Mutations in a nanobody designed against a DUF1934 protein

The target is a DUF1934 domain-containing protein from Candidatus Faeciplasma: MRDAIISIKSIQTSGEETDTTEIITEGQYVIVSFDGSLLIRYNETEATGYDGSTTTVNVIDGKWLKMIRTGSSEAELLVELDKKNYCHYNTPFGSLTMGVSAEKVEASYSDEGAHVLAEYIIDVNSLLVGKYSLKIDVRPV

The starting nanobody is: QVQLQESGGGLVQAGGSLRLSCAASGSLVNIVYEGWYRQAPGKQREFVAISKDGRKKYAGSVKGRFTISRDNAKNTVYLQMNSLEPEDTAVYYCNVDLFFNAYWGQGTQVTVSA

This is the structural model for those sequences.
């Protein structure tokens, strides 16, 4: 994997309320030879609130994005166009099942870096939680 | 970006009461859960209380003595701590989880003397 600076911008919207988070961190990326997908990896920090965890993002333009957090806090997210997925989100007292409905999965990547945008909707027990936008920019060092 | 600030900690004699407050700066959307954790010297941070949409859970060691509550108008979460014991001595942290984003306060010290 190649060393990079990872910029993550996350927007959550529920009704009229919006929460925006922007993180810049060190990580790595690679274009996976087997399937041509983009793979991004970074350690979580105190700034993200999941210190002691590692996050892996794997994406194919126009198809899907998968995000897995492992370590001190565990969660999965699968944003797949044309298919609703059910993902596990661990909490201190048990796992929640999220319904994830994709609206957009866009990615461009090369040896010069990457740009990723995913837009999706989360529900729990078919009750709408909110709308989400995840933008990831990768700049090789 | 949200910041959490705990207050209400201090020194209290065994059998006494304290109320901790955790105020949030900014909007909290899509709360998965919120709660209180504590860390005593030389120990790992441990769960105390969690709340989600009025549902509440407590660690066995504090059940019946501690109560978590929320004031939405003040964007503040509380921990009412009654019948305090020396074993409750710790730094208390509030936490809010917003699906893939989490916020933690800096902590407030609670010391319970015998």
């Amino acid at each position: 994997m190649r060393d990079a600076i990872i910029s993550i911008k996350s927007i959550q919207t529920s009704g009229e309320e919006t929460d925006t988070t922007e993180i810049i961190t060190e990580g790595q990326y690679v274009i996976v030879s087997f399937d041509g997908s983009l793979l991004i990896r970074y350690n979580e920090t105190e700034a993200t609130g999941y210190d002691g965890s590692t996050t892996t993002v794997n994406v194919i333009d126009g198809k899907w994005l998968k995000m897995i957090r492992t370590g001190s806090s565990e969660a999965e997210l699968l944003v797949e166009l044309d298919k609703k997925n059910y993902c596990h989100y661990n909490t201190p007292f048990g796992s929640l099942t999220m319904g994830v409905s994709a609206e957009k999965v866009e990615a461009s990547y090369s040896d010069e870096g990457a740009h990723v945008l995913a837009e999706y909707i989360i529900d729990v027990n078919s009750l709408l939680v909110g709308k989400y936008s995840l933008k990831i920019d990768v700049r090789p060092v | 970006q949200v910041q959490l600030q705990e207050s209400g900690g201090g020194l209290v004699q065994a059998g006494g009461s304290l109320r901790l407050s955790c105020a949030a700066s900014g909007s909290l959307v899509n709360i998965v859960y919120e709660g209180w954790y504590r860390q005593a010297p030389g120990k790992q941070r441990e769960f105390v209380a969690i709340s989600k949409d009025g549902r509440k859970k407590y660690a066995g060691s504090v059940k019946g003595r501690f109560t978590i509550s929320r004031d939405n108008a003040k964007n503040t979460v509380y921990l009412q701590m009654n019948s305090l014991e020396p074993e409750d001595t710790a730094v208390y942290y509030c936490n809010v989880d917003l699906f893939f984003n989490a916020y933690w306060g800096q902590g407030t010290q609670v010391t319970v003397s015998a």

The site is made of strands and neighboring loops. The nanobody's CDR1 and CDR3 meet a polar stretch that includes target Q12, E17 and D19. CDR3 also lies against target Y50, Y89 and nearby hydrophobic residues, while CDR1 and CDR2 reach the target loop from T91 to F93. Residues are numbered sequentially along each chain, without an antibody numbering scheme. All structures and binding effects described here are computed, and none is measured.

The first step changes F to D at position 100, in CDR3. Binder F100 rests among target M67, A75, E76, L77, Y89 and M98, and its backbone hydrogen bonds to Y89. The mutation shifts predicted binding very unfavorably and is discarded. The variant cannot be placed reliably on the target, probably because a short, charged side chain suits this largely hydrophobic pocket poorly.

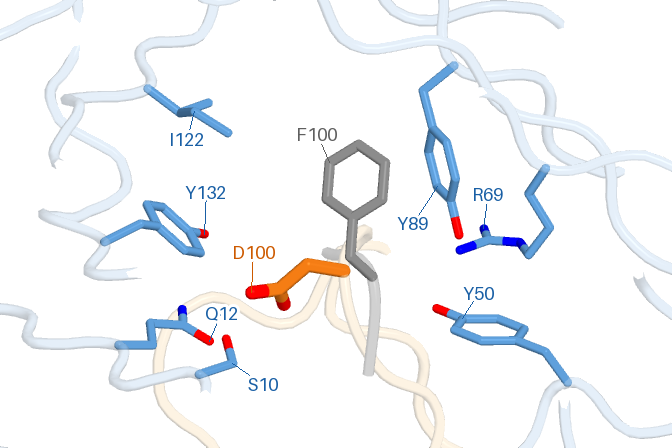
F to D at position 100 near target Y50, R69 and Y89, with the old side chain gray, the new one orange and target residues blue. Only one of the repeated predictions is pictured each time, with dashes for its possible hydrogen bonds; the text counts only contacts that most of the models share.

The next step changes D to Y at position 97, where the binder's aspartate lies against target Y50 and Y89 and hydrogen bonds to both. The predicted effect is highly detrimental, and D97 stays. No dependable binding geometry emerges. A compact carboxylate can accept bonds from both tyrosine hydroxyls, an arrangement that a bulky ring probably cannot reproduce.

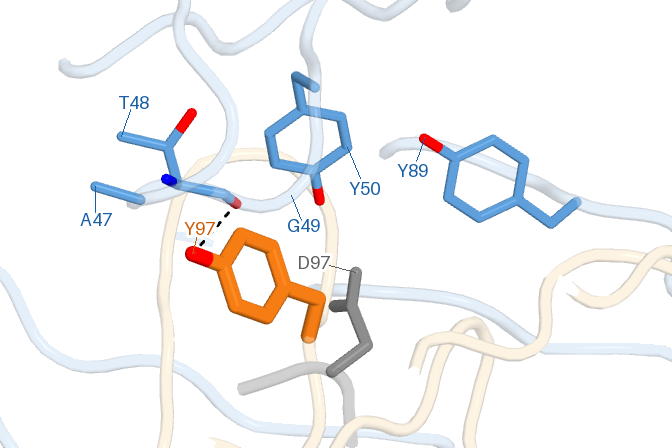
D to Y at position 97, with target G49, Y50 and Y89.

Two mutations follow together, V to I at position 29 and K to M at position 56. Binder V29 contacts target Q12, E17 and D19, while K56 has no consistent partner. The computed verdict is favorable, and both are carried forward. I29 adds contacts with target T13, S14 and T18, M56 only grazes target F93, and binder N30 loses its hydrogen bond to target Y132. The extra carbon of isoleucine may cover the strands better, but neither mutation can be credited alone.

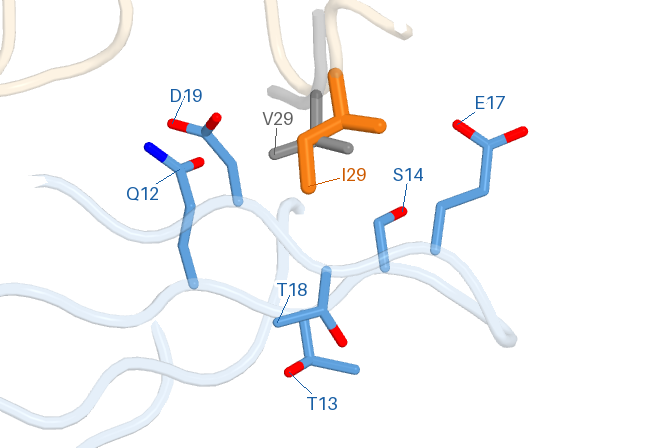
V to I at position 29, with target Q12 to S14 and E17 to D19.

N then becomes Y at position 30. Binder N30 hydrogen bonds to target Q12 and touches V129. The variant is expected to gain affinity and becomes the best design so far. Y30 gives up that bond and lies against target V124 and V129. Binder F99 gains contact with V124 and a backbone bond to Q12, and binder N101 bonds to target S10, although I29 loses target D19. Covering the valines with a ring plausibly outweighs the lost contacts.

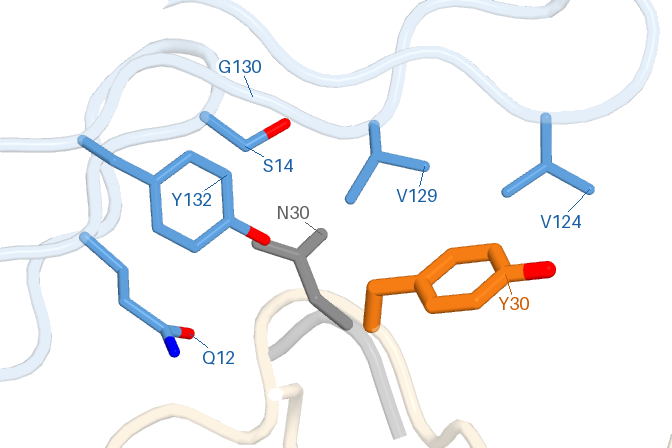
N to Y at position 30, with target Q12, V124, V129 and Y132.

The next mutation is F to L at position 100. Here the binder's ring contacts target M67, A75, L77, Y89 and M98, with backbone bonds to Y50 and Y89. The modelled interaction loses strength against the best design so far, so F100 stays. Leucine retains only L77 and Y89, including the bond to Y89, and binder residues 99, 101 and 102 also lose contacts. Hydrophobic character alone seems insufficient, with the pocket favoring the larger ring.

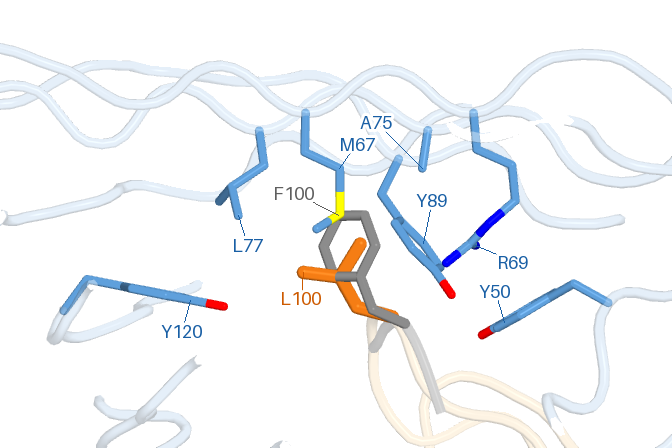
F to L at position 100, with target M67, A75, L77 and Y89.

In CDR2, K changes to I at position 52, where the binder's lysine rests on target F93. Predicted binding shifts strongly for the worse, and the mutation is dropped. I52 touches target T91 and L96 as well as F93, and binder Q1 gains a backbone bond to target D19. However, binder F99 loses L96, and binder A102 loses its backbone bond to target Y50. The branched side chain may disturb the seating of CDR3, though these contacts do not fully explain so large a decline.

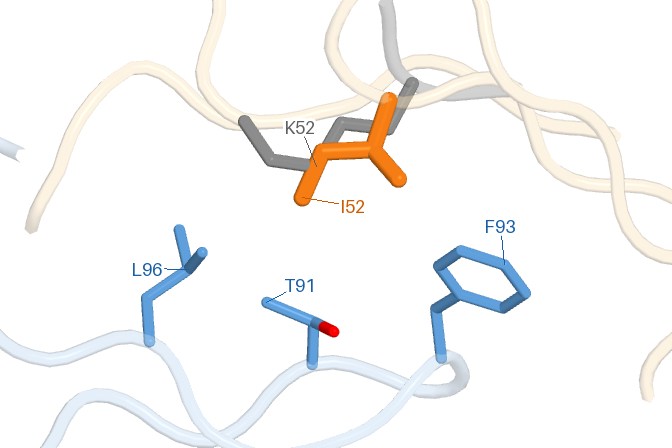
K to I at position 52, with target T91, F93 and L96.

Y is next replaced by R at position 33. Binder Y33 lies against target T91 and P92. The computed effect is severely detrimental, and Y33 is retained. The model finds no trustworthy placement for the variant. Rings pack well against proline, and a flexible, charged arginine is probably a poor substitute on this uncharged loop.

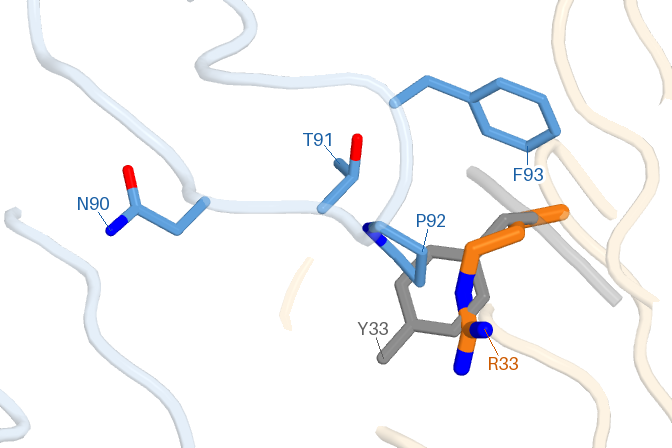
Y to R at position 33, with the variant laid onto the earlier design's pose beside target T91, P92 and F93.

The following step changes L to M at position 98. Binder L98 engages the target through a backbone hydrogen bond to Q12. The prediction is favorable, and the variant becomes the best design so far. Binder M98 keeps the bond and reaches target D19, while binder S27 gains packing against target E17. The longer, unbranched side chain likely extends along the strand where leucine falls short.

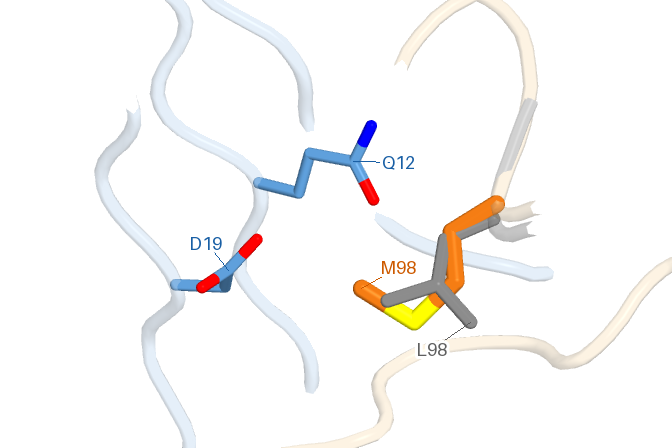
L to M at position 98, with target Q12 and D19.

I then changes to F at position 29, where the binder's isoleucine contacts target Q12, T13, E17 and T18. The variant is predicted to lose affinity and is set aside. F29 trades T18 for S14, and binder M98 loses its contact with target D19. The ring may be too bulky to lie along these strands as isoleucine does.

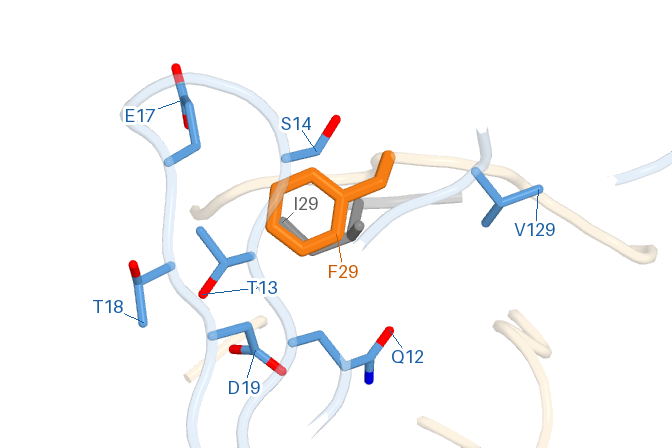
I to F at position 29, with target Q12 to S14 and E17 to D19.

The next step combines Y to L at position 30 with F to Y at position 99. Binder Y30 covers target V124 and V129. Binder F99 contacts target Y89, L96, M98, I122 and V124, with a backbone bond to Q12. The predicted interaction is much weaker than that of the best design so far, and neither mutation is kept. L30 touches target Q12, V129, G130 and Y132, while Y99 exchanges I122 and V124 for V129 and Y132. Both thus leave V124. Losing the ring at 30 or bringing a hydroxyl into the hydrophobic patch could be responsible, and this step cannot separate the two.

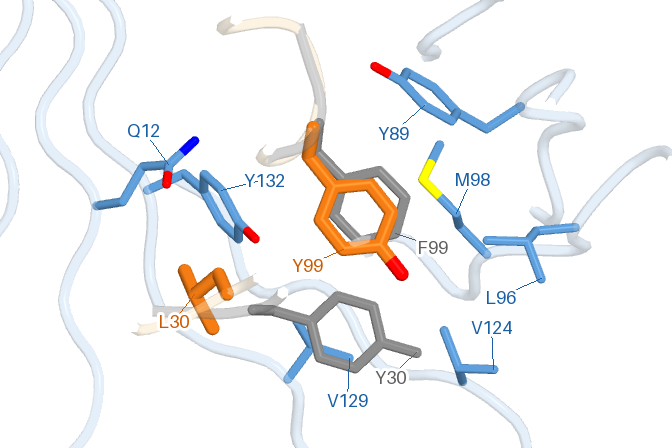
F to Y at position 99 and Y to L at position 30, with target Y89, V124, V129 and Y132.

Another pair changes S to D at position 51 and Y to W at position 103. Binder S51 only brushes target F93, while binder Y103 hydrogen bonds to target D19 and T21. Together they shift computed binding very unfavorably, and both are discarded. The variant's position on the target is uncertain. Tryptophan lacks tyrosine's hydroxyl and aspartate puts a charge near a hydrophobic ring, so either or both could be the cause.

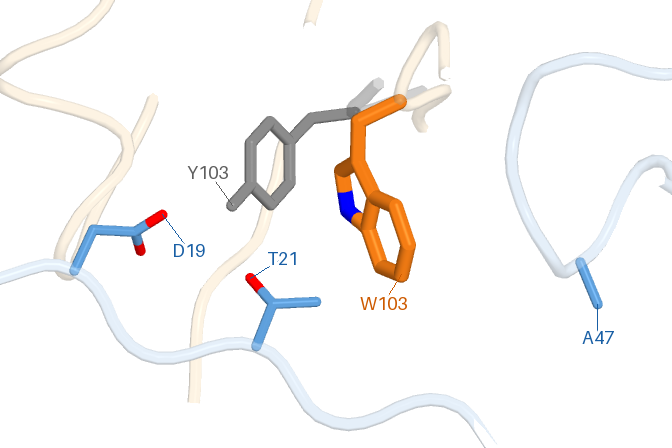
Y to W at position 103, with the variant laid onto the earlier design's pose beside target D19, T21 and A47.

Y next becomes H at position 33, where the binder's tyrosine sits against target T91 and P92. The predicted effect is about neutral, and the best design so far keeps Y33. H33 makes the same contacts. Taken with the arginine result, this suggests that a flat ring matters here and the hydroxyl is dispensable.

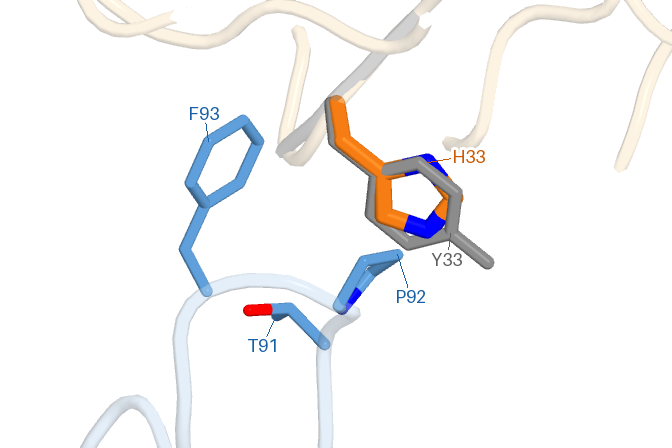
Y to H at position 33, with target T91, P92 and F93.

F to L at position 100 is tried again, now with methionine at binder position 98. F100 contacts target M67, A75, E76, L77, Y89 and M98, with backbone bonds to Y50 and Y89. The computed call is unfavorable, and F100 remains. This time leucine retains M67 along with L77 and Y89, but the bond to Y50 is again lost, and binder Y30 loses target V124. Leucine appears to underfill the pocket in both backgrounds.

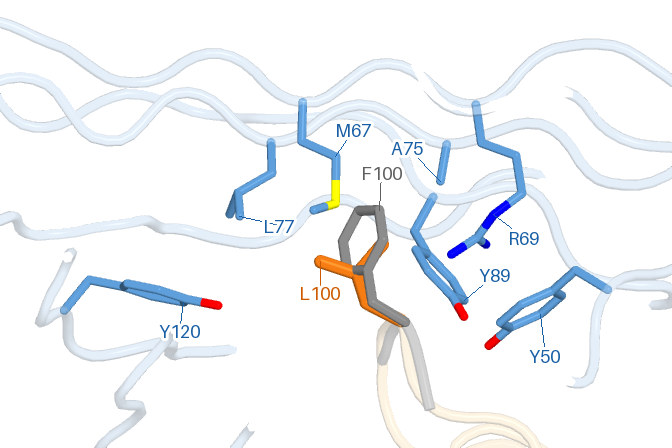
F to L at position 100, with target Y50, M67, L77 and Y89.

V then changes to Q at position 32. Binder V32 rests against target Y89. The variant is expected to lose a great deal of affinity and is not kept. Q32 leaves Y89 and makes only marginal contact with target L96. Binder I29 regains target D19, but binder V2, S27 and Y30 each lose a contact. A longer, polar side chain probably fits this spot poorly and unsettles the rest of CDR1.

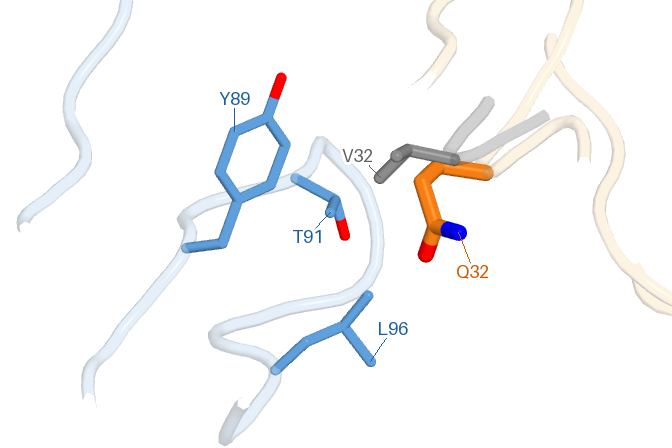
V to Q at position 32, with target Y89, T91 and L96.

The next mutation is N to D at position 101. Binder N101 hydrogen bonds to target S10 and, through its backbone, to Y50. The modelled interaction keeps roughly the strength of the best design so far, which retains N101. D101 preserves both bonds and adds one to target Q12, but sits near the like charge of target D19. The added bond and the repulsion may offset each other.

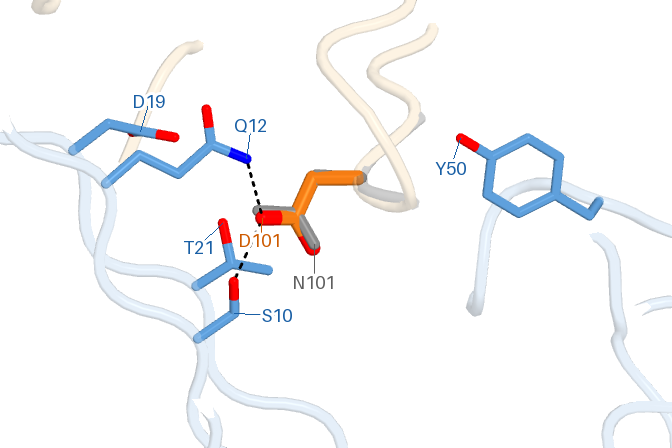
N to D at position 101, with target S10, Q12, D19 and Y50.

F changes to G at position 99, where the binder's ring meets target Y89, L96, M98, I122 and V124 and the backbone bonds to Q12. Predicted binding shifts sharply for the worse, and F99 stays. Glycine only skims target Y50, Y89 and M98. Binder residues 98 and 101 lose their bonds to target Q12 and S10, and binder F100 loses target M67. The ring probably both fills the hydrophobic patch and holds CDR3 in register.

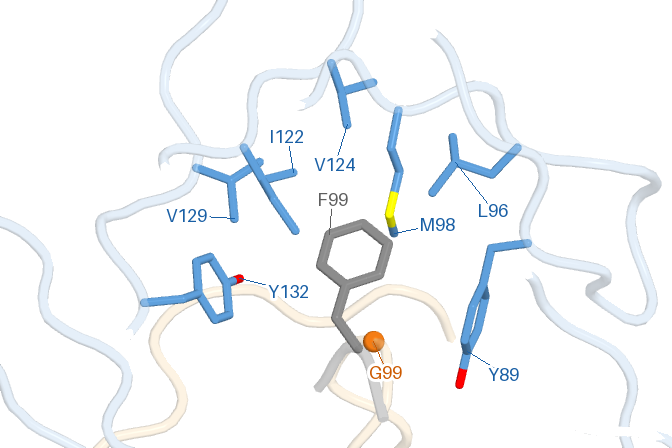
F to G at position 99, with target Y89, L96, M98, I122 and V124.

The best design overall carries V to I at position 29, N to Y at position 30, K to M at position 56 and L to M at position 98. It is predicted to bind far better than the start, with a confidently modelled interface. Its sequence is: QVQLQESGGGLVQAGGSLRLSCAASGSLIYIVYEGWYRQAPGKQREFVAISKDGRMKYAGSVKGRFTISRDNAKNTVYLQMNSLEPEDTAVYYCNVDMFFNAYWGQGTQVTVSA

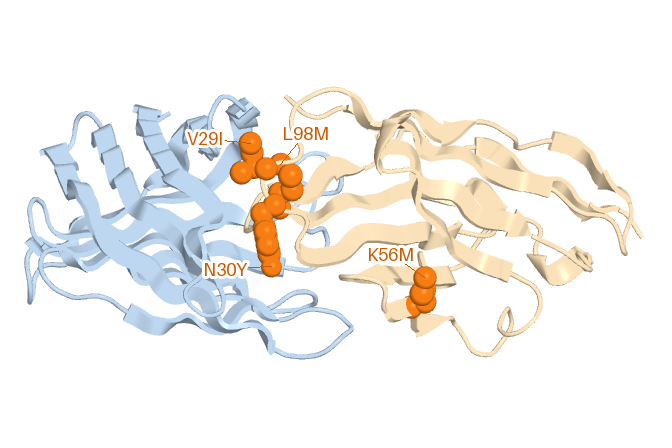
The final complex, with the target pale blue, the binder pale orange and side chains that differ from the start as orange spheres.

The predictions favor a binder anchored by CDR3, with phenylalanines at 99 and 100 filling the hydrophobic surfaces around target Y89 and a compact aspartate at 97 bonding to target Y50 and Y89. Methionine suits position 98, and asparagine or aspartate serves at 101. In CDR1 they favor isoleucine over phenylalanine at 29, tyrosine at 30 over the target's valines, a small hydrophobic residue at 32, and tyrosine or histidine at 33 against target P92. They disfavor smaller or charged residues at 100, glycine at 99, a bulky ring at 97, glutamine at 32, arginine at 33 and isoleucine in place of lysine at 52. The contributions of binder S51, M56 and Y103 remain unresolved, because each position changes only as part of a pair.